Designing a nanobody against an Omp19 domain protein

The surface this nanobody covers is a patch of beta strands and their neighboring loops, with a bit of helix at its edge. It belongs to an alkaline proteinase inhibitor/outer membrane lipoprotein Omp19 domain-containing protein from an Alphaproteobacteria bacterium. All structures and outcomes here are computed predictions, and none has been measured.

The target sequence: MRFGTTALLVLLGGGATLAQAPLDLDAVDPAMVADFLGDWTILNADGSKSCKVTLSREPTIGGMVIDIDPDCGKAFPVMNGVASWRLLEDWEIVLADATKKSLIHFTTPDNAYVAEPEMDGITTIVKMGSGLEN

The starting nanobody, 121 residues long: QVQLVESGGGSVQAGGSLRLSCAASGYTSDILTMAWFRQAPGKGDERVAVIIIALGFTNYADSVKGRFTISQDNAKNTVYLQMNSLKPEDTALYYCASLPPGGITDADWNWGQGTQVTVSS

The predicted pose of the binder on its target:
């Protein structure tokens, strides 16, 4: 049926882009998930502004608990709207608002997180304790 | 608190090179960003180069791109500024600064005392 082929094209064109699904936390090595938990710093492009967040596994509306330093909104106003975080199947970090809408996506194109789109100058997020050796 | 000590300044002829060092001590685990600034006589401060320590990401002022390189030594709590193709207009007091996580304003930086660079024609 030539129309059956057209129906397959309609399925692909149904407005669904290949959005990444949430990571199934029960299906992966728990040590890999645990490496995401704890203190992170959100930064602008030149590192002249930053704010601290803590990522937890405890569930909440829209994902998991994020604790946000009270001054984050001074650095980056969009952070005032963040209510939860999620880990996606491609290990992307998403910060979401109180209605579960994704606000900031951090991808890992070259083993560093990159915000897409950039919101209020936010360009990256970095795990604390991962840089300067002592 | 973090203490910063610069070294490597001096006099050099135009076209020459110098390497500045900034050794960090104290609570160095509380360093997110290191930067080099310079102040020439009669001019305001210019942020010349920046490195985000955890990422190794660097950024440069347009006036020095392609000539200056900021880098870090993983083991020594030290950042460097390699300064090549020096020009008389690079003459300034060079000082390093560090910014902890959560730093937002100029007041949040820790400042070194500086090292003089003089470039003669």
């Amino acid at each position: 049926m030539r129309f059956g082929t057209t129906a397959l094209l309609v399925l692909l064109g149904g407005g669904a882009t290949l959005a990444q699904a949430p990571l199934d936390l029960d299906a992966v090595d728990p040590a890999m998930v645990a490496d995401f938990l704890g203190d992170w710093t959100i930064l602008n492009a030149d590192g002249s502004k930053s704010c601290k967040v803590t990522l937890s596994r405890e569930p909440t509306i829209g994902g998991m608990v994020i604790d946000i330093d009270p001054d984050c909104g001074k650095a980056f106003p969009v952070m005032n709207g963040v209510a939860s975080w999620r880990l996606l199947e491609d290990w992307e970090i998403v910060l979401a608002d109180a209605t579960k809408k994704s606000l900031i996506h951090f991808t890992t194109p070259d083993n560093a997180y990159v915000a897409e789109p950039e919101m209020d100058g936010i360009t990256t997020i970095v795990k604390m304790g991962s840089g300067l050796e002592n | 608190q973090v203490q910063l000590v610069e070294s490597g300044g001096g006099s050099v002829q135009a076209g020459g090179s110098l390497r500045l060092s900034c050794a960090a001590s104290g609570y160095t685990s509380d360093i997110l960003t290191m930067a080099w600034f310079r102040q020439a006589p009669g001019k305001g401060d210019e942020r010349v180069a920046v490195i985000i320590i955890a990422l190794g990401f660097t950024n440069y002022a347009d006036s020095v791109k392609g000539r200056f390189t900021i880098s870090q030594d993983n083991a020594k709590n030290t950042v460097y500024l390699q300064m090549n193709s020096l020009k008389p207009e690079d003459t300034a007091l060079y000082y390093c600064a560090s910014l902890p996580p959560g730093g937002i304003t100029d007041a949040d930086w820790n400042w070194g005392q500086g090292t003089q660079v003089t470039v003669s024609s």

Numbering is sequential along each chain, with no antibody scheme applied. All three binding loops reach the target. In CDR1, Leu32 rests on target Thr41 and Leu43, while Thr33 hydrogen bonds to target Gly47. CDR2 stretches from target Asp46 to Val126 and Leu132, and the CDR3 backbone bonds to target Ser50. The binder's framework adds a salt bridge from Arg47 to target Asp46. Each design is made from the best one so far, called the parent, and compared with it.

The first design, G103R with I104Q, is predicted to bind far more loosely than the parent. In the parent, Gly103 pairs backbone to backbone with target Ser50, and Ile104 leans on target Ala75. The variant cannot be placed reliably on the target, and either change could be responsible.

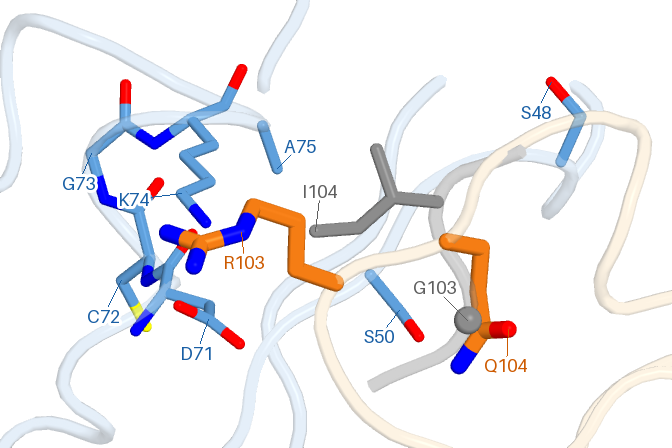
G103R and I104Q, laid onto the parent's pose near target Ser50, Asp71 and Ala75, with old side chains gray, new ones orange and target residues blue. These views use one predicted model apiece and draw its polar contacts as dashes; a bond that most other predictions lack is treated as absent in the text.

Following I53L, G102V and I104L, the binder is expected to hold the target much less tightly. The parent's Ile53 touches target Gly131 and Leu132, its Gly102 backbone bonds to target Ser50, and its Ile104 meets target Ala75. No dependable binding position remains. Replacing glycine is chemically the biggest step, but its effect is not isolated.

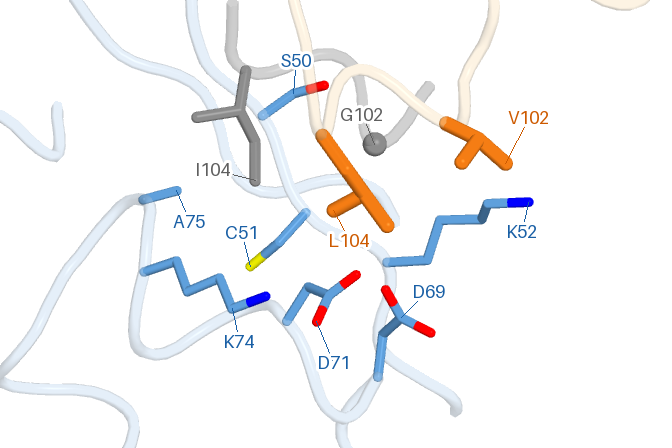
G102V and I104L on the parent's pose, near target Ser50, Lys52 and Ala75.

With G103A alone, predicted binding suffers badly. Adding one methyl group to the residue paired with target Ser50 is enough to leave the docking uncertain. Glycine allows backbone angles that other residues disfavor, and this loop may depend on that freedom.

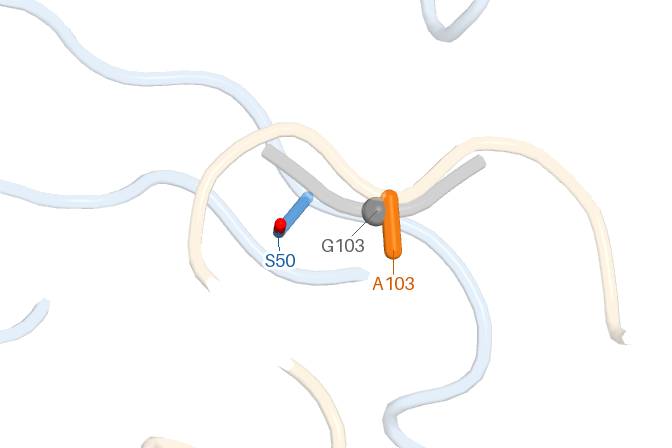
G103A beside target Ser50.

With I53L, G102Y and G103N, the modelled complex seems far more loosely bound. Both glycines that bond to target Ser50 acquire side chains, and no clear arrangement emerges. That fits a loop needing glycine, though I53L may contribute.

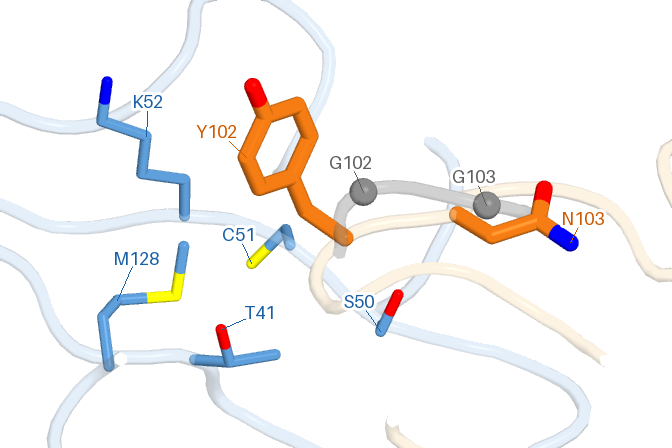
G102Y and G103N near target Thr41, Ser50, Lys52 and Met128.

Following A54V and G102S, the complex shows severely impaired binding in the prediction. The parent's Ala54 sits against target Val126 and Ser130, where valine might be crowded, while serine might disturb the glycine pair. Without a trustworthy structure, these remain guesses.

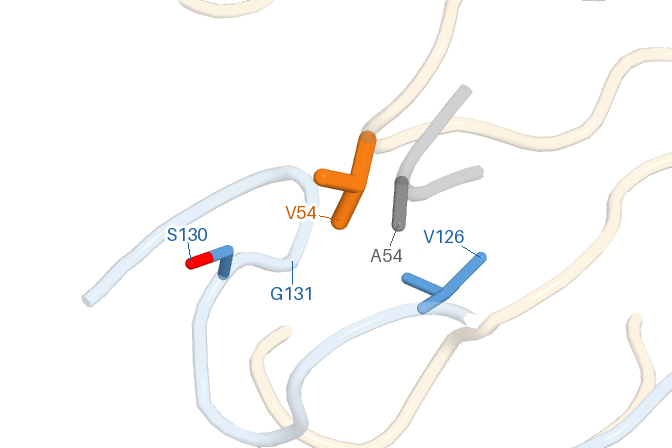
A54V beside target Val126, Ser130 and Gly131.

Here's what S29D, F57W and T105D do together: they raise predicted affinity. Binder Phe57 has no lasting contact, whereas tryptophan reaches target Ala112, Val114 and Thr124. Binder position 29 only grazes target Asn134 before and after, and position 105 stays unengaged. The larger ring covering a mostly nonpolar patch is the likeliest explanation, though it is not tested alone. All three changes pass into the new parent.

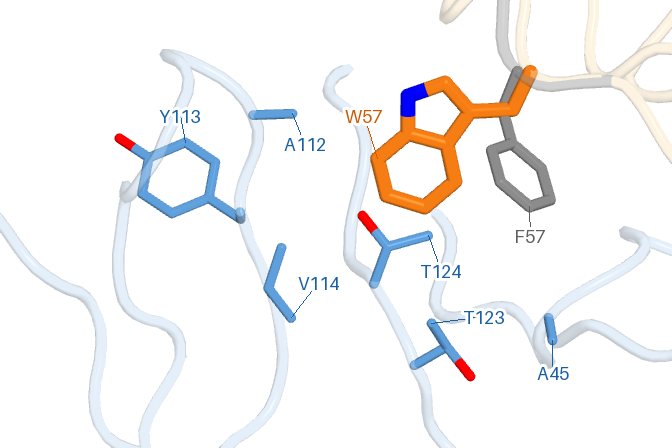
F57W near target Ala112, Val114 and Thr124.

The T33V design is predicted to be far looser than this parent. Valine is about the size of threonine and still touches target Gly47, but it has no hydroxyl to bond to that residue's backbone. The lost bond probably matters most, although binder Ile52 also loses target Asp46, and binder Pro101 loses target Lys52.

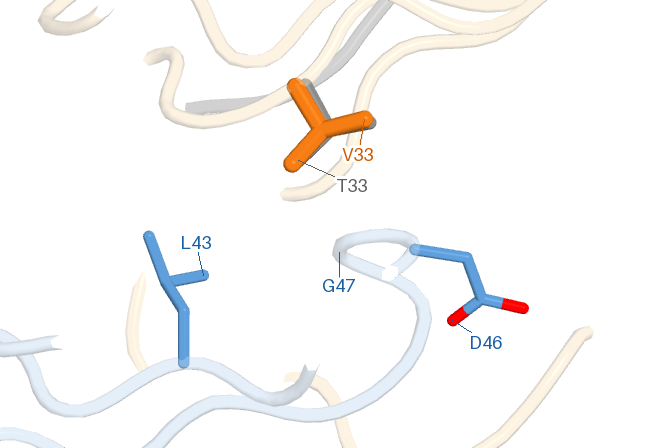
T33V beside target Leu43, Asp46 and Gly47.

Following V50R, I52F and L55P, the binder is expected to grip much less tightly. The parent's Val50 only brushes target Asp46, but its Ile52 fits against target Leu43, Asp46 and Gly47, and its Leu55 covers target Thr124 and Val126. The variant finds no convincing placement. Extra bulk or proline's constrained backbone could distort CDR2.

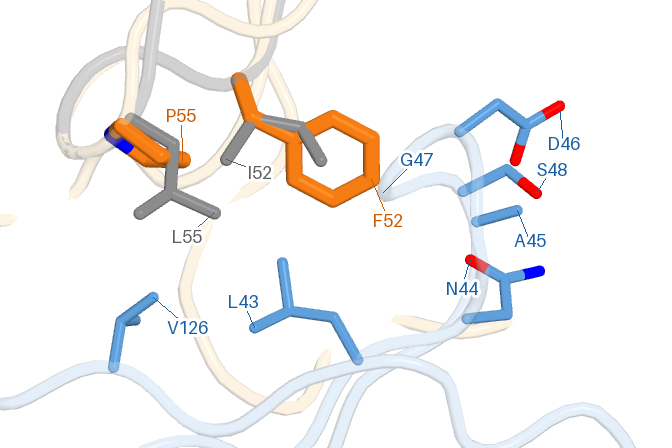
I52F and L55P on the parent's pose, near target Leu43, Asp46, Gly47 and Val126.

As for G103P, computed binding suffers heavily. The parent's backbone pairing with target Ser50 gives way to an uncertain docking. Proline has a restricted backbone and no amide hydrogen to donate, both plausible handicaps here.

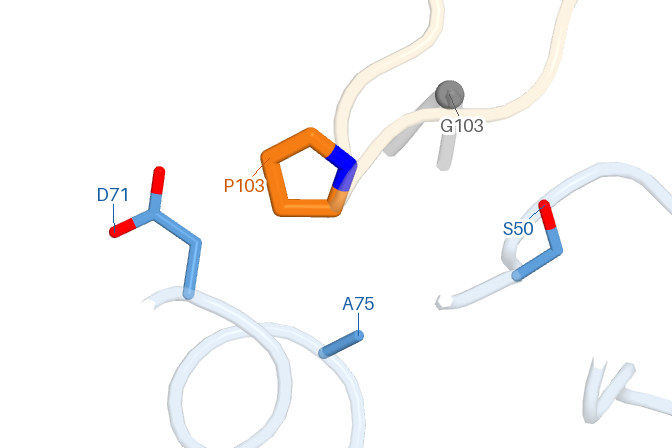
G103P on the parent's pose, near target Ser50, Asp71 and Ala75.

With G103F, the modelled complex seems much more loosely bound. Yet phenylalanine keeps the backbone pairing with target Ser50 and even adds a hydrogen bond to it. The contacts do not explain the drop, though strain in the loop might.

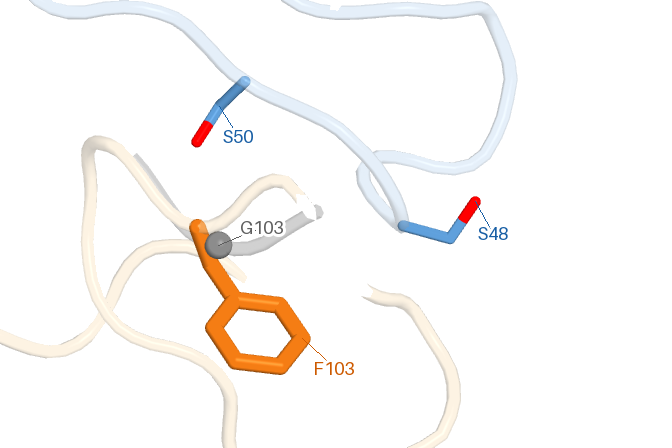
G103F beside target Ser48 and Ser50.

Following N59S and G103V, the complex shows impaired predicted binding. The pairing with target Ser50 survives, but the shorter Ser59 hardly reaches target Asp46, which Asn59 rests against. Binder Pro101 and Trp109 lose target Lys52 and Ser48 respectively, while binder Ile104 gains target Asp71. The cost cannot be assigned to one change.

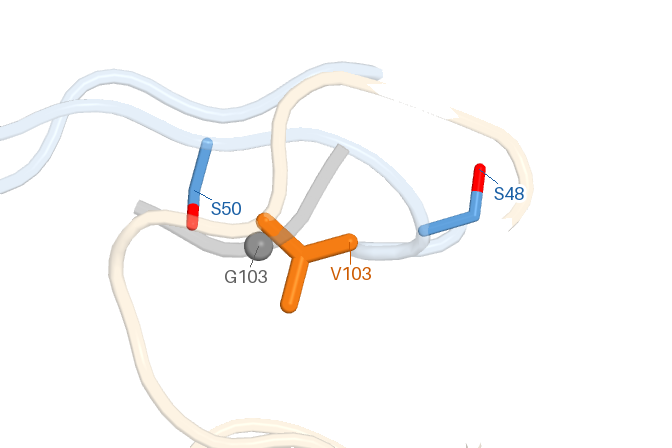
G103V beside target Ser48 and Ser50.

Together, T33N, W57Q and I104Q sharply lower predicted affinity. In the parent, these positions supply the bond to target Gly47, the ring over target Val114, and packing against target Lys49 and Ala75. No reliable complex forms in the model, perhaps because polar amides are poor substitutes at these separate footholds.

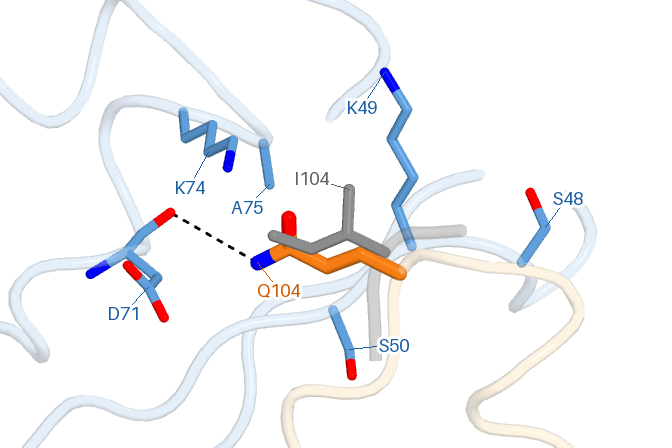
I104Q near target Lys49, Asp71 and Ala75.

The design with Y27I and P101S is predicted to be tighter than the parent. Serine keeps proline's contacts with target Thr41, Lys52 and Met128 and adds a hydrogen bond to Thr41. Binder Asp30 also gains a salt bridge to target Lys52. Binder position 27 has no consistent contact either way, which points toward serine, although Y27I could act by reshaping CDR1. Both changes are carried forward.

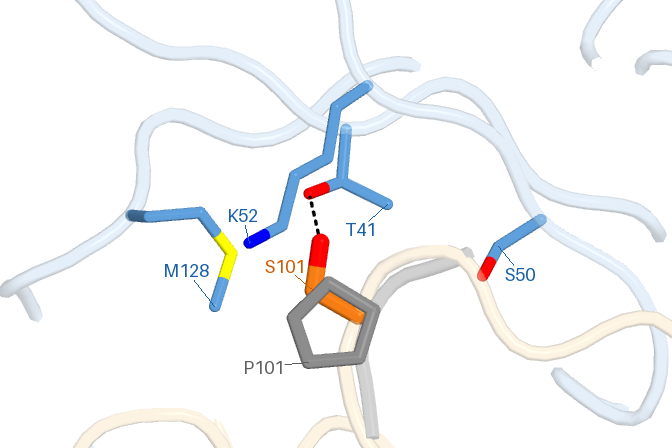
P101S near target Thr41, Lys52 and Met128.

Following L32V, the binder is expected to hold the target more tightly. Valine keeps target Thr41 and Leu43 and adds Met128, suggesting that a shorter nonpolar side chain lets the surfaces settle together. Elsewhere, binder Trp57 and Asn77 gain packing on target Val114 and Leu132 respectively, while the Asp30 salt bridge and binder Ile52's contact with target Leu43 disappear. This design becomes the parent.

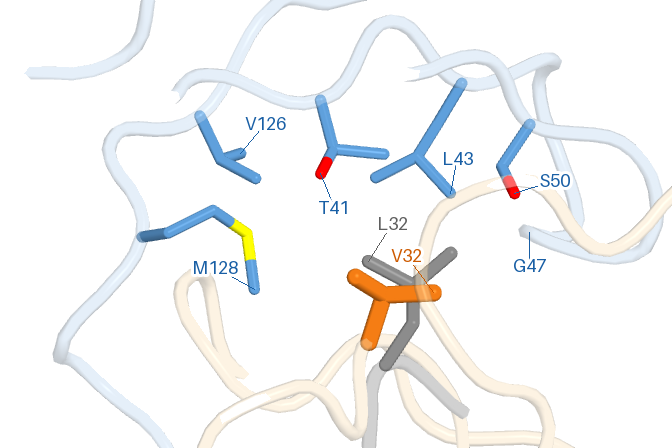
L32V near target Thr41, Leu43 and Met128.

With S101L, predicted binding suffers. Leucine touches target Thr41, Cys51 and Lys52, but gives up serine's hydrogen bond to Thr41 and its contact with Met128. Binder Val32, Ile53 and Ala54 also lose contacts, as though the larger side chain nudges the other loops away.

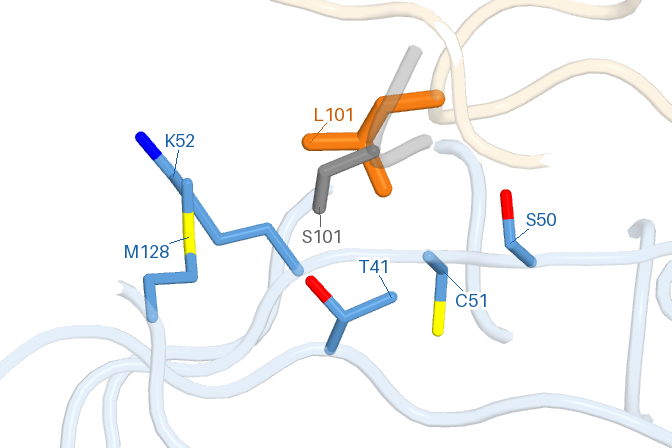
S101L near target Thr41, Cys51, Lys52 and Met128.

The best design overall carries Y27I, S29D, L32V, F57W, P101S and T105D. It is predicted to bind far better than the start, with a confidently modelled interface.

Its sequence: QVQLVESGGGSVQAGGSLRLSCAASGITDDIVTMAWFRQAPGKGDERVAVIIIALGWTNYADSVKGRFTISQDNAKNTVYLQMNSLKPEDTALYYCASLPSGGIDDADWNWGQGTQVTVSS

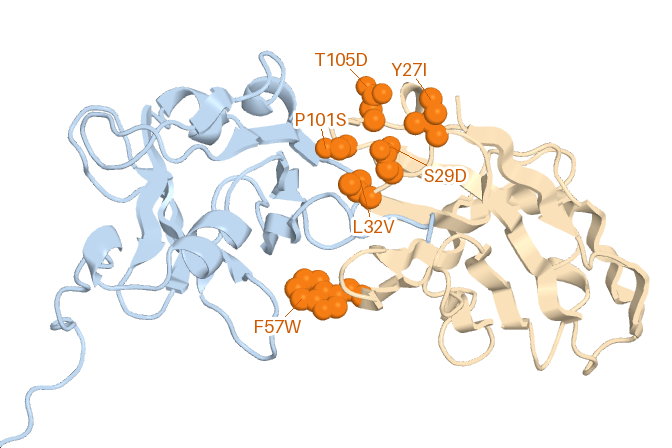
The final complex, with the target pale blue, the binder pale orange and side chains that differ from the start as orange spheres.

Against this target, the predictions favor compact residues that make hydrogen bonds. The binder's Gly102 and Gly103 offer their backbone to target Ser50, its Thr33 bonds to the backbone of target Gly47, and its Ser101 bonds to target Thr41. Binder Arg47 supplies a positive charge for target Asp46, with binder Asn59 alongside.

Around these, the predictions favor nonpolar side chains sized to their sites: a short valine at binder position 32 against target Leu43 and Met128, and a large aromatic at 57 over target Val114 and Thr124. The binder's Ile52 through Leu55 and Ile104 provide further packing, though none is tested alone.

The clearest things to avoid are replacing binder Gly103, removing the hydroxyl at 33 and putting leucine's bulk at 101. Every design that replaces Gly102 also fares badly, always in combination with other changes, so the predictions favor keeping both glycines.